Substitutions in a minibinder against a Lacticaseibacillus YokE-like PH domain-containing protein

The binder covered a mixed surface on its target, a YokE-like PH domain-containing protein from Lacticaseibacillus. Aromatic side chains from the strands lay beside a hydrophobic helical patch, bordered by loops that offered backbone groups and positive charges.

Target sequence: MPAFTRQDALNVMNDLGLPDDNNFLYAFATKPLKNEVIWNVLSNVPQLFSAFFEYPVVMVFTENKIYVHAVGGKHKGETTVFNNAQIAEFEIRTSAMQSNIEFSYEGKPLRFWFMADSTGRLAYVHENYESLATKRWFDLI

Starting binder, 66 residues: DEELEYYFSDLMAMAEALAEGNNNARARLVLAAARAIYEVYAKTNDGKEMEEELEDFEEYLEEREQ

Here is the predicted structure of the unmutated complex.
Amino acid sequence: MPAFTRQDALNVMNDLGLPDDNNFLYAFATKPLKNEVIWNVLSNVPQLFSAFFEYPVVMVFTENKIYVHAVGGKHKGETTVFNNAQIAEFEIRTSAMQSNIEFSYEGKPLRFWFMADSTGRLAYVHENYESLATKRWFDLI
Amino acid sequence: DEELEYYFSDLMAMAEALAEGNNNARARLVLAAARAIYEVYAKTNDGKEMEEELEDFEEYLEEREQ
């Protein structure tokens, strides 16, 4: 089974030149759906629609910036950087199904999700979620 | 068909994250999406690796649900 271990996330952070401060999450981001074959699949199983719009990322939170680095999909290896000073309406919403990270950046809404109660190989996501909450997500909240 | 491989890989990663977060019901929905990709892919391609991954993940979920 595929797994994205804590060491895999640290390798991404090392490539970005970022220190480990229990400040990163394995999460999922929204993507545009462009493949016609996938649209045909969705016409037969519409309840699965949202699953095809998401891809895995490593999100790294710092005092000044959020880094979002794609670790799956056709954009694997791409990094998007958000300056905290320009982030608006930052919100963490935790439900029984998942935890959502939402904010506005340069007028565009962004959404990511992760599993705050992760265990096993993804237990570091839970630990880092608690660490980030203690820091108030670097005062974005 | 290379894009189908990307969609399959992303869906399997998502299903694992959901299962590790104790949301087995949603993990199975995402697994169903991955199986749908496999079925389209296997019509024109060798789907053996995808089929094995799906079978291994089904076993994993069954063990967690006991």

The binder's first helix lay across target Phe28, Phe52, Tyr55 and Trp113 and reached the loop bearing Thr119 and Arg121. Its second helix met target Leu48 and Phe52, and its third met target Met1. All structures and binding effects described here were computed, and none was measured. Substituted residues always belong to the binder, and each mutant was built from and compared with the best design so far.

1. Tyr7 to Trp, Ala17 to Gly and Leu18 to Met sent computed binding sharply down. The original residues had touched target Phe52, Phe28 and Trp113, respectively, among others. The mutant could not be placed reliably, although glycine may have weakened the first helix.

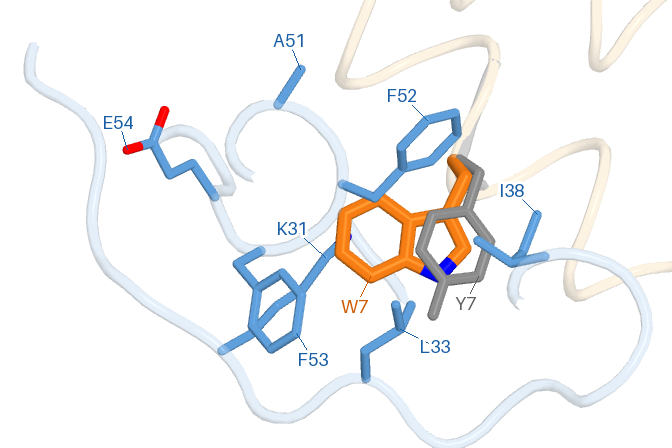
Tyr7 to Trp, overlaid on the earlier pose near target Lys31, Ile38 and Phe52, with the old side chain gray, the new one orange and target residues blue. These views use one predicted model apiece and draw its polar contacts as dashes; a bond that most other predictions lack is treated as absent in the text.

2. The mutant with Tyr7 to Phe, Ala13 to Phe and Ile37 to Trp underperformed in silico. Tyr7 and Ile37 had both rested against target Ile38 and Phe52, while Ala13 had grazed target Tyr26 and Phe28. The added bulk may have fitted poorly, but no dependable pose emerged to show this.

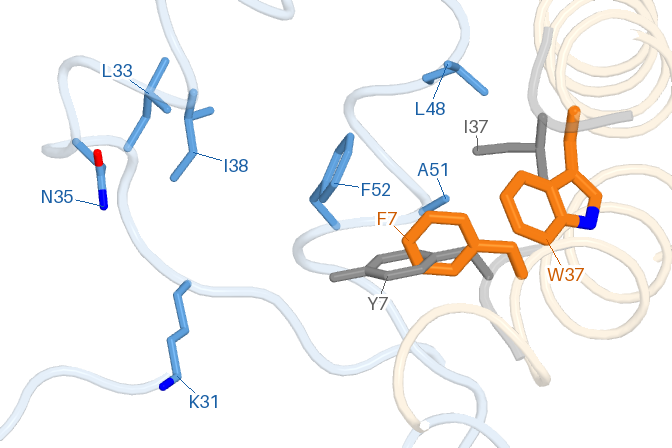
Tyr7 to Phe and Ile37 to Trp near target Ile38 and Phe52.

3. With Leu18 to Ile, Ala33 to Leu and Asp56 to Glu, computed binding went up, and all three were carried forward. Ile18 kept target Trp113 but left Met115. Leu33 reached target Leu48 as well as Phe52, plausibly covering that hydrophobic patch better, and the longer Glu56 hydrogen-bonded to the backbone of target Met1. Binder Arg26 gained a bond to the backbone of target Met97, while binder Glu3 and Tyr7 shed some contacts.

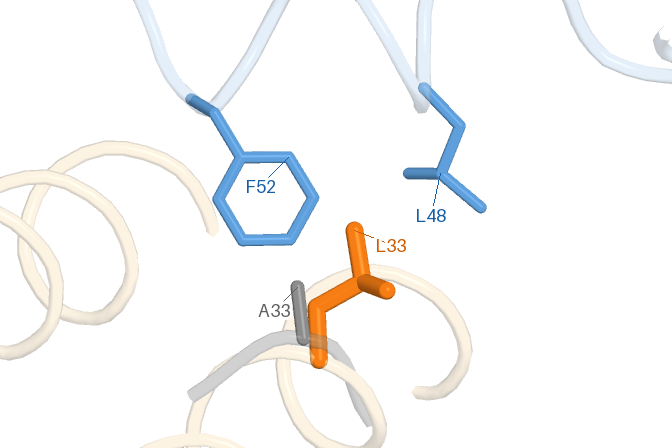
Ala33 to Leu beside target Leu48 and Phe52.

4. Glu16 to Tyr and Glu56 to Gln left computed binding about level and were not kept. Tyr16 added target Met1 and Leu122 to the existing contact with Ala3, whereas Gln56 lost the bond to target Met1. Gain and loss may have cancelled.

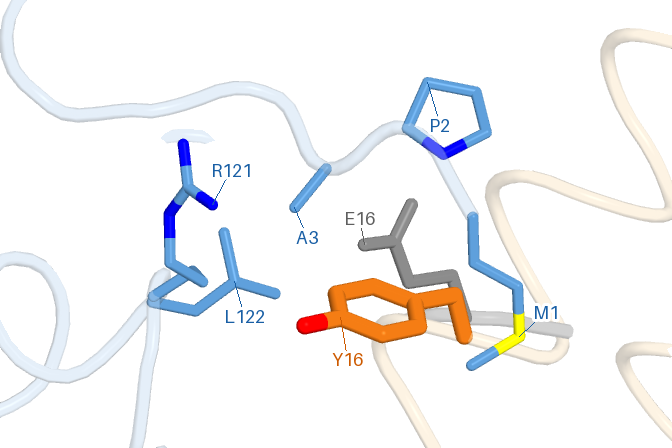
Glu16 to Tyr near target Met1, Ala3 and Leu122.

5. Ala13 to Leu with Arg26 to Glu greatly underperformed in silico. Leu13 touched target Pro2 and Ala3 instead of Phe28. Glu26 stayed against target Met97 but lost the hydrogen bonds to its backbone and to Gln98, probably because a carboxylate cannot replace arginine as a donor.

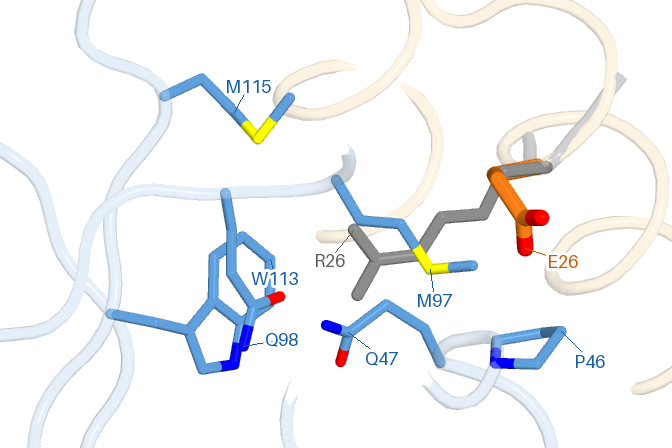
Arg26 to Glu near target Met97 and Gln98.

6. After Asp10 to Ile and Ala17 to Met, computed binding went down. The nonpolar Ile10 kept target Pro56 but lost Tyr55 and the hydrogen bond to the Gly73 backbone. Met17 spread beyond target Phe28 to neighbors including Trp113 and Leu122, yet binder Met14 and Ile37 each lost a contact, suggesting that the extra bulk disturbed the fit.

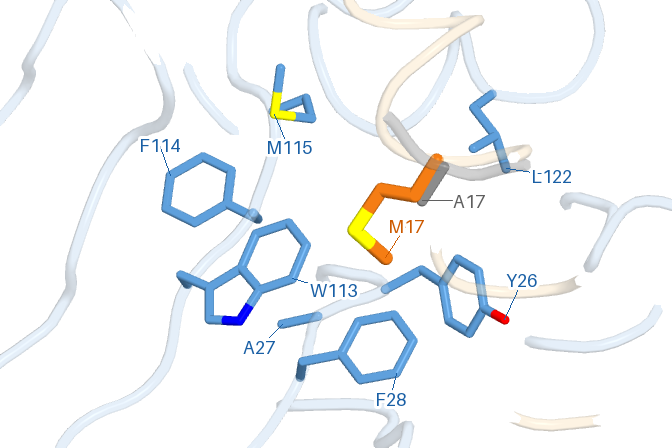
Ala17 to Met among target Phe28, Trp113 and Leu122.

7. Combining Tyr7 to His, Asp10 to His and Gly21 to Leu drove computed binding far down. Tyr7 had covered target Phe52, Asp10 had bonded to target Gly73, and Gly21 had lain near target Asp117. Without a trustworthy pose, the cause remained unresolved.

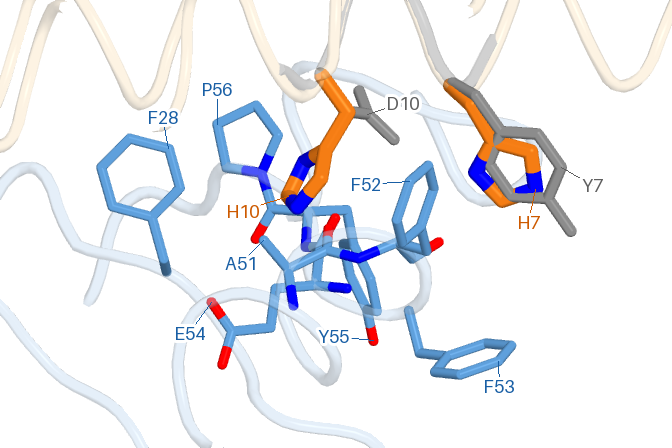
Asp10 to His and Tyr7 to His, overlaid on the earlier pose near target Phe52 and Tyr55.

8. Asp10 to Asn, Ala17 to Thr and Ile37 to Leu together underperformed in silico. Asn10 bonded to the target backbone at Glu54 as well as Gly73 but left Pro56, and Thr17 added target Leu122. Leu37 nearly lost hold of target Phe52, which may have outweighed those gains.

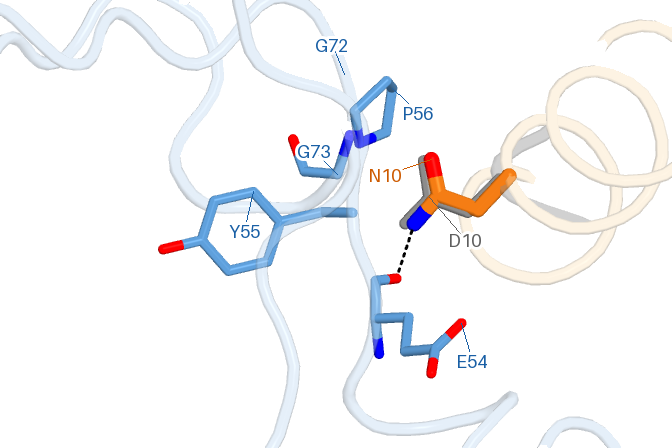
Asp10 to Asn near target Glu54, Tyr55 and Gly73.

9. Ala17 to Gly, Glu20 to Asp and Glu56 to His took computed binding steeply down. The replaced residues had engaged target Phe28, Thr119 and Met1, respectively, and the new placement was uncertain. Glycine and aspartate favor helices less than alanine and glutamate do, which may have contributed.

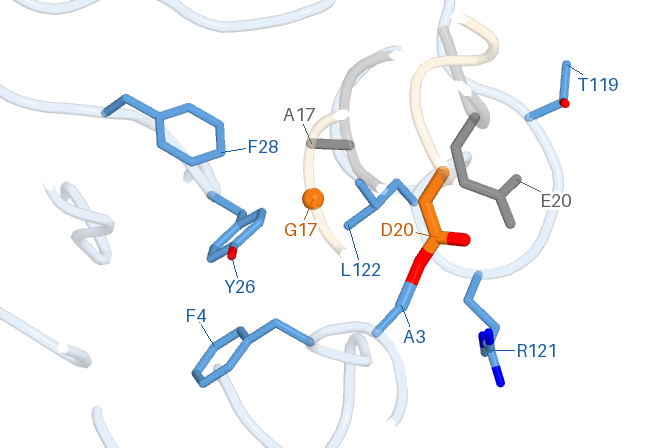
Glu20 to Asp and Ala17 to Gly near target Phe28, Thr119 and Arg121.

10. Pairing Asp10 to Asn with Met14 to Leu gave a mutant that underperformed badly in silico. Asp10 had bonded to target Gly73, and Met14 had nestled among target Phe28, Ala51, Glu54 and Trp113. Branched leucine may have suited that site poorly, though no reliable pose was available.

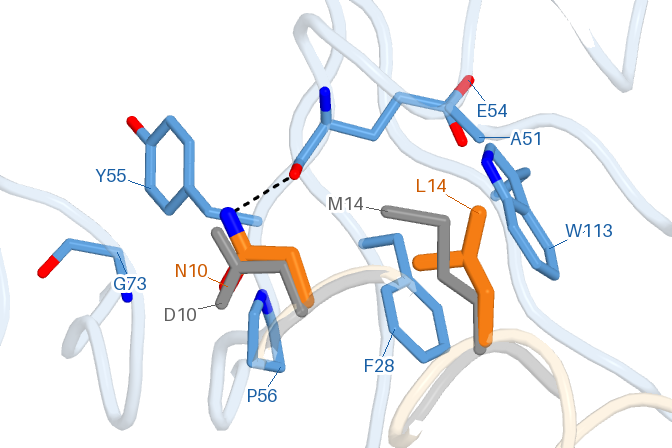
Met14 to Leu and Asp10 to Asn near target Phe28, Tyr55 and Trp113.

11. The mutant with Met14 to Gln and Glu16 to Asp outperformed the best design so far in silico and replaced it. Gln14, unbranched like methionine, still lay against target Phe28 and Trp113 and added hydrogen bonds to the backbone of Ala51 and Glu54. Asp16 exchanged contact with target Ala3 for a salt bridge to Arg121, which binder Glu20 now also engaged. Either set of polar contacts could have explained the gain.

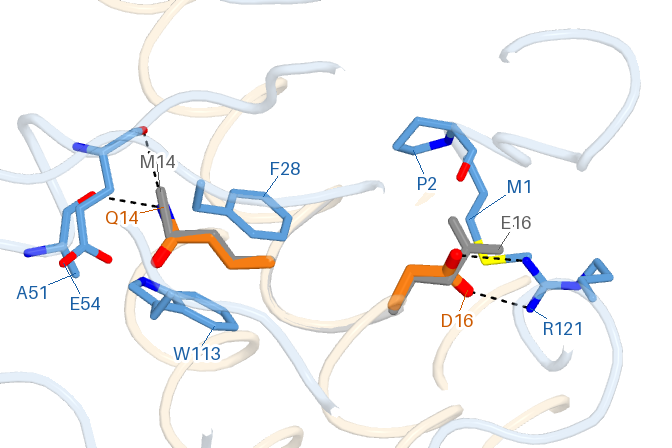
Met14 to Gln and Glu16 to Asp near target Ala51, Glu54, Trp113 and Arg121.

12. With Ala13 to Lys, Arg26 to Gln and Tyr60 to Phe, computed binding went far down. Ala13 had sat against target Phe28, Arg26 had bonded to target Met97 and Gln98, and Tyr60 to target Arg121. The new pose was unreliable, but shorter reach at position 26 and the missing hydroxyl at 60 were plausible costs.

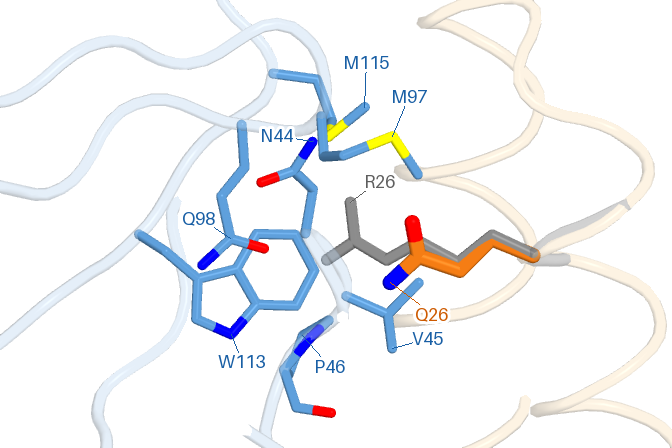
Arg26 to Gln, overlaid on the earlier pose near target Met97 and Gln98.

13. Asp10 to Glu and Leu29 to Asn underperformed by a wide margin in silico. The longer Glu10 touched target Tyr55 and Gly73 but lost Pro56 and the backbone hydrogen bond. Asn29 remained against target Leu48, where a polar amide was probably a poorer partner than leucine.

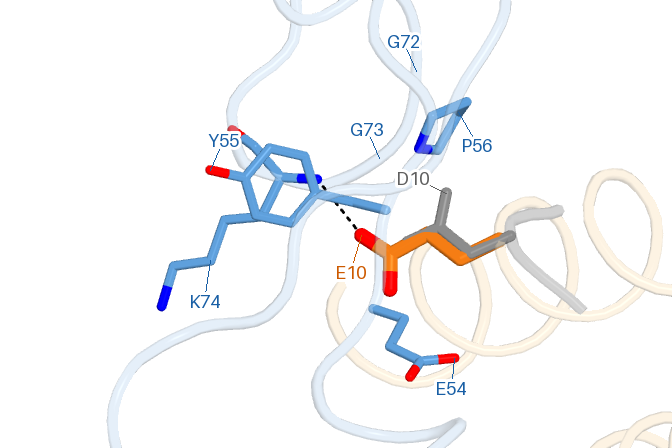
Asp10 to Glu near target Tyr55, Pro56 and Gly73.

14. Tyr7 to Trp and Arg26 to Lys brought computed binding down. Trp7 covered target Phe52 as tyrosine had. Lys26 kept the charge and the bond to target Gln98 but lost the bond to the Met97 backbone, suggesting that charge alone could not replace arginine's several donors.

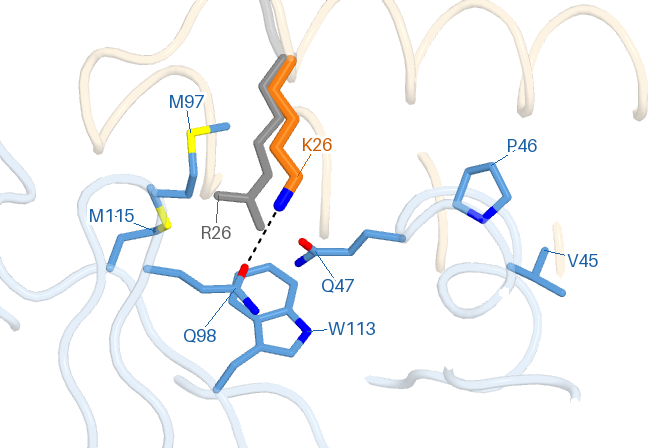
Arg26 to Lys beside target Met97 and Gln98.

15. The mutant bearing Glu20 to Ala, Arg26 to Lys and Tyr60 to Lys strongly underperformed in silico. Ala20 kept its backbone bonds to target Thr119 but lost every contact with Arg121, including the salt bridge. Lys60 replaced a hydrogen bond to that arginine with a presumably repulsive positive charge, and Lys26 lost target Met97.

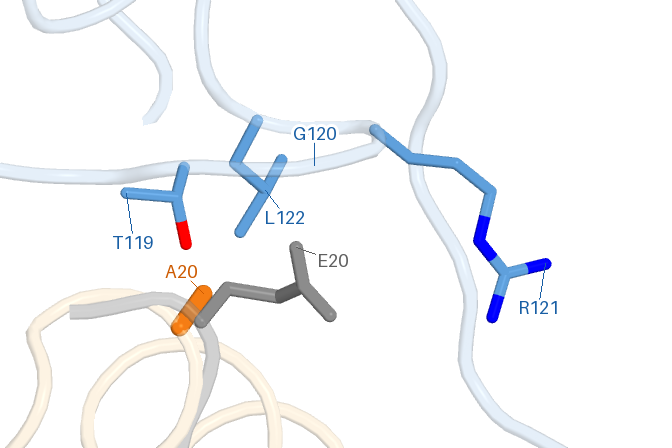
Glu20 to Ala near target Thr119, Arg121 and Leu122.

16. Following Met12 to Leu, Leu33 to His and Tyr60 to Glu, computed binding went down sharply. Leu12 settled against target Pro2, and His33 put a more polar ring on target Leu48 and Phe52. Glu60 formed a salt bridge with target Arg121, but binder Arg64 came close to that like charge and binder Glu20 lost its bond to the arginine's backbone. These costs apparently exceeded any benefit.

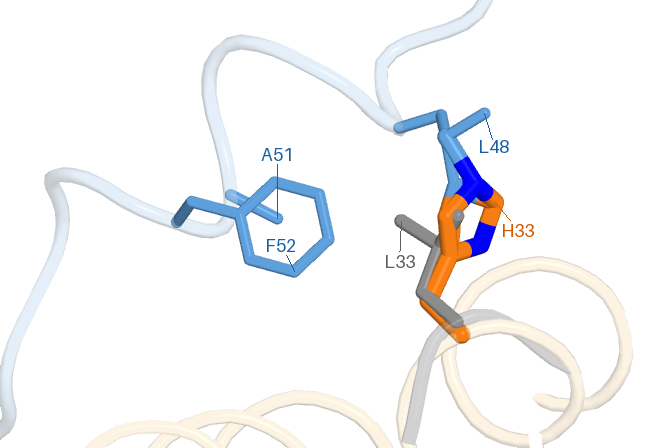
Leu33 to His beside target Leu48, Ala51 and Phe52.

17. Tyr6 to Asp, Leu33 to Lys and Glu53 to Gln underperformed in silico. Asp6 scarcely reached target Gly73 and Lys74, which tyrosine had covered. Lys33 lost target Phe52, and Gln53 left target Met1 and Pro2. Binder Leu11 and Gln14 also lost contacts while binder Tyr7 and Ala32 gained others, suggesting a shifted pose.

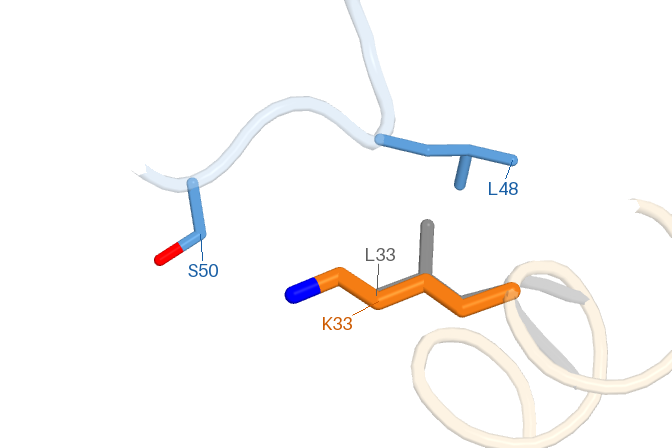
Leu33 to Lys near target Leu48 and Ser50, with the old binder overlaid on the new pose.

18. Glu20 to Phe, Asn22 to Thr and Leu33 to Ile pushed computed binding far down. Phe20 lay along the target loop but lost the salt bridge and hydrogen bond to Arg121, a likely cost. Thr22 and Ile33 kept their predecessors' contacts, while binder Phe57 left target Met1.

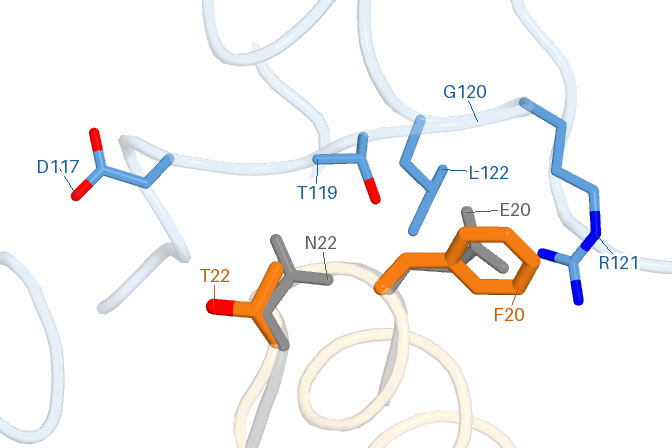
Glu20 to Phe and Asn22 to Thr near target Asp117, Thr119 and Arg121.

19. With Asp10 to Asn, Asn23 to Asp and Ala25 to Pro, computed binding went up, and all three were kept. Asn10 bonded to the target backbone at Phe52 instead of Gly73 and lay against Glu54 and Tyr55. Binder Tyr7, Ala13 and Asn22 gained target Phe53, Pro56 and Thr119, respectively, while binder Leu33 lost target Phe52. Asp23 and Pro25 made no lasting target contact but may have shaped the start of the second helix. Asn10 had also appeared in two underperforming mutants, so it could not be credited alone.

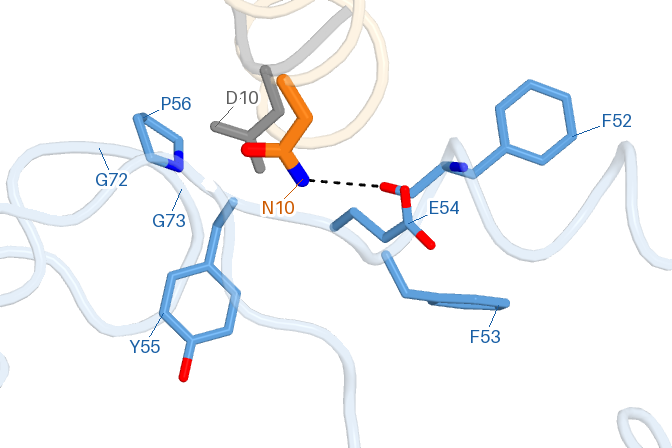
Asp10 to Asn near target Phe52, Glu54 and Tyr55.

Mutant 19 was the best design overall and far outperformed the starting binder in silico. It combined the substitutions of mutants 3, 11 and 19.

Final sequence: DEELEYYFSNLMAQADAIAEGNDNPRARLVLALARAIYEVYAKTNDGKEMEEELEEFEEYLEEREQ

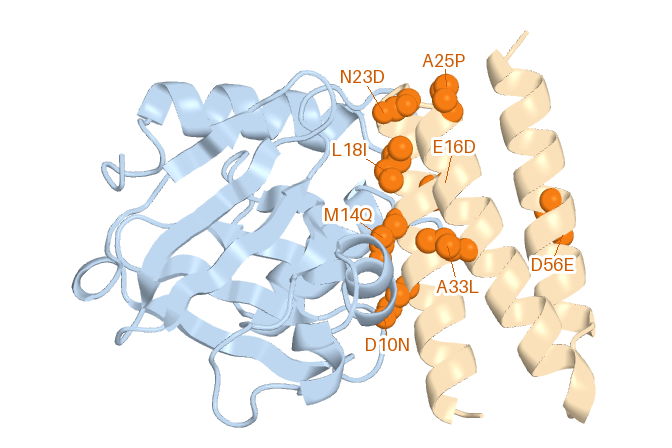
The final complex, with the target pale blue, the binder pale orange and side chains that differ from the start as orange spheres.

Because substitutions always came in groups, preferences at single positions remained inferences. The predictions favored hydrophobic cover for target Phe52 from binder Tyr7, Leu11 and Ile37, and for target Trp113 from binder Ile18, with small alanines at 13 and 17 against target Phe28. Leucine was favored at binder position 33, although it held no steady contact in the final complex. Within this patch, the predictions favored amides that could both pack and bond to the target backbone, namely Gln14 and, depending on context, Asn10. At the rim, they favored binder Asp16, Glu20 and Tyr60 around target Arg121, and binder Arg26 against target Met97 and Gln98. They disfavored mutants with bulk at binder position 13, glycine or larger residues at 17, polar residues at 29 or 33, positive charge near target Arg121, or replacement of binder Tyr7, Glu20, Arg26 or Tyr60.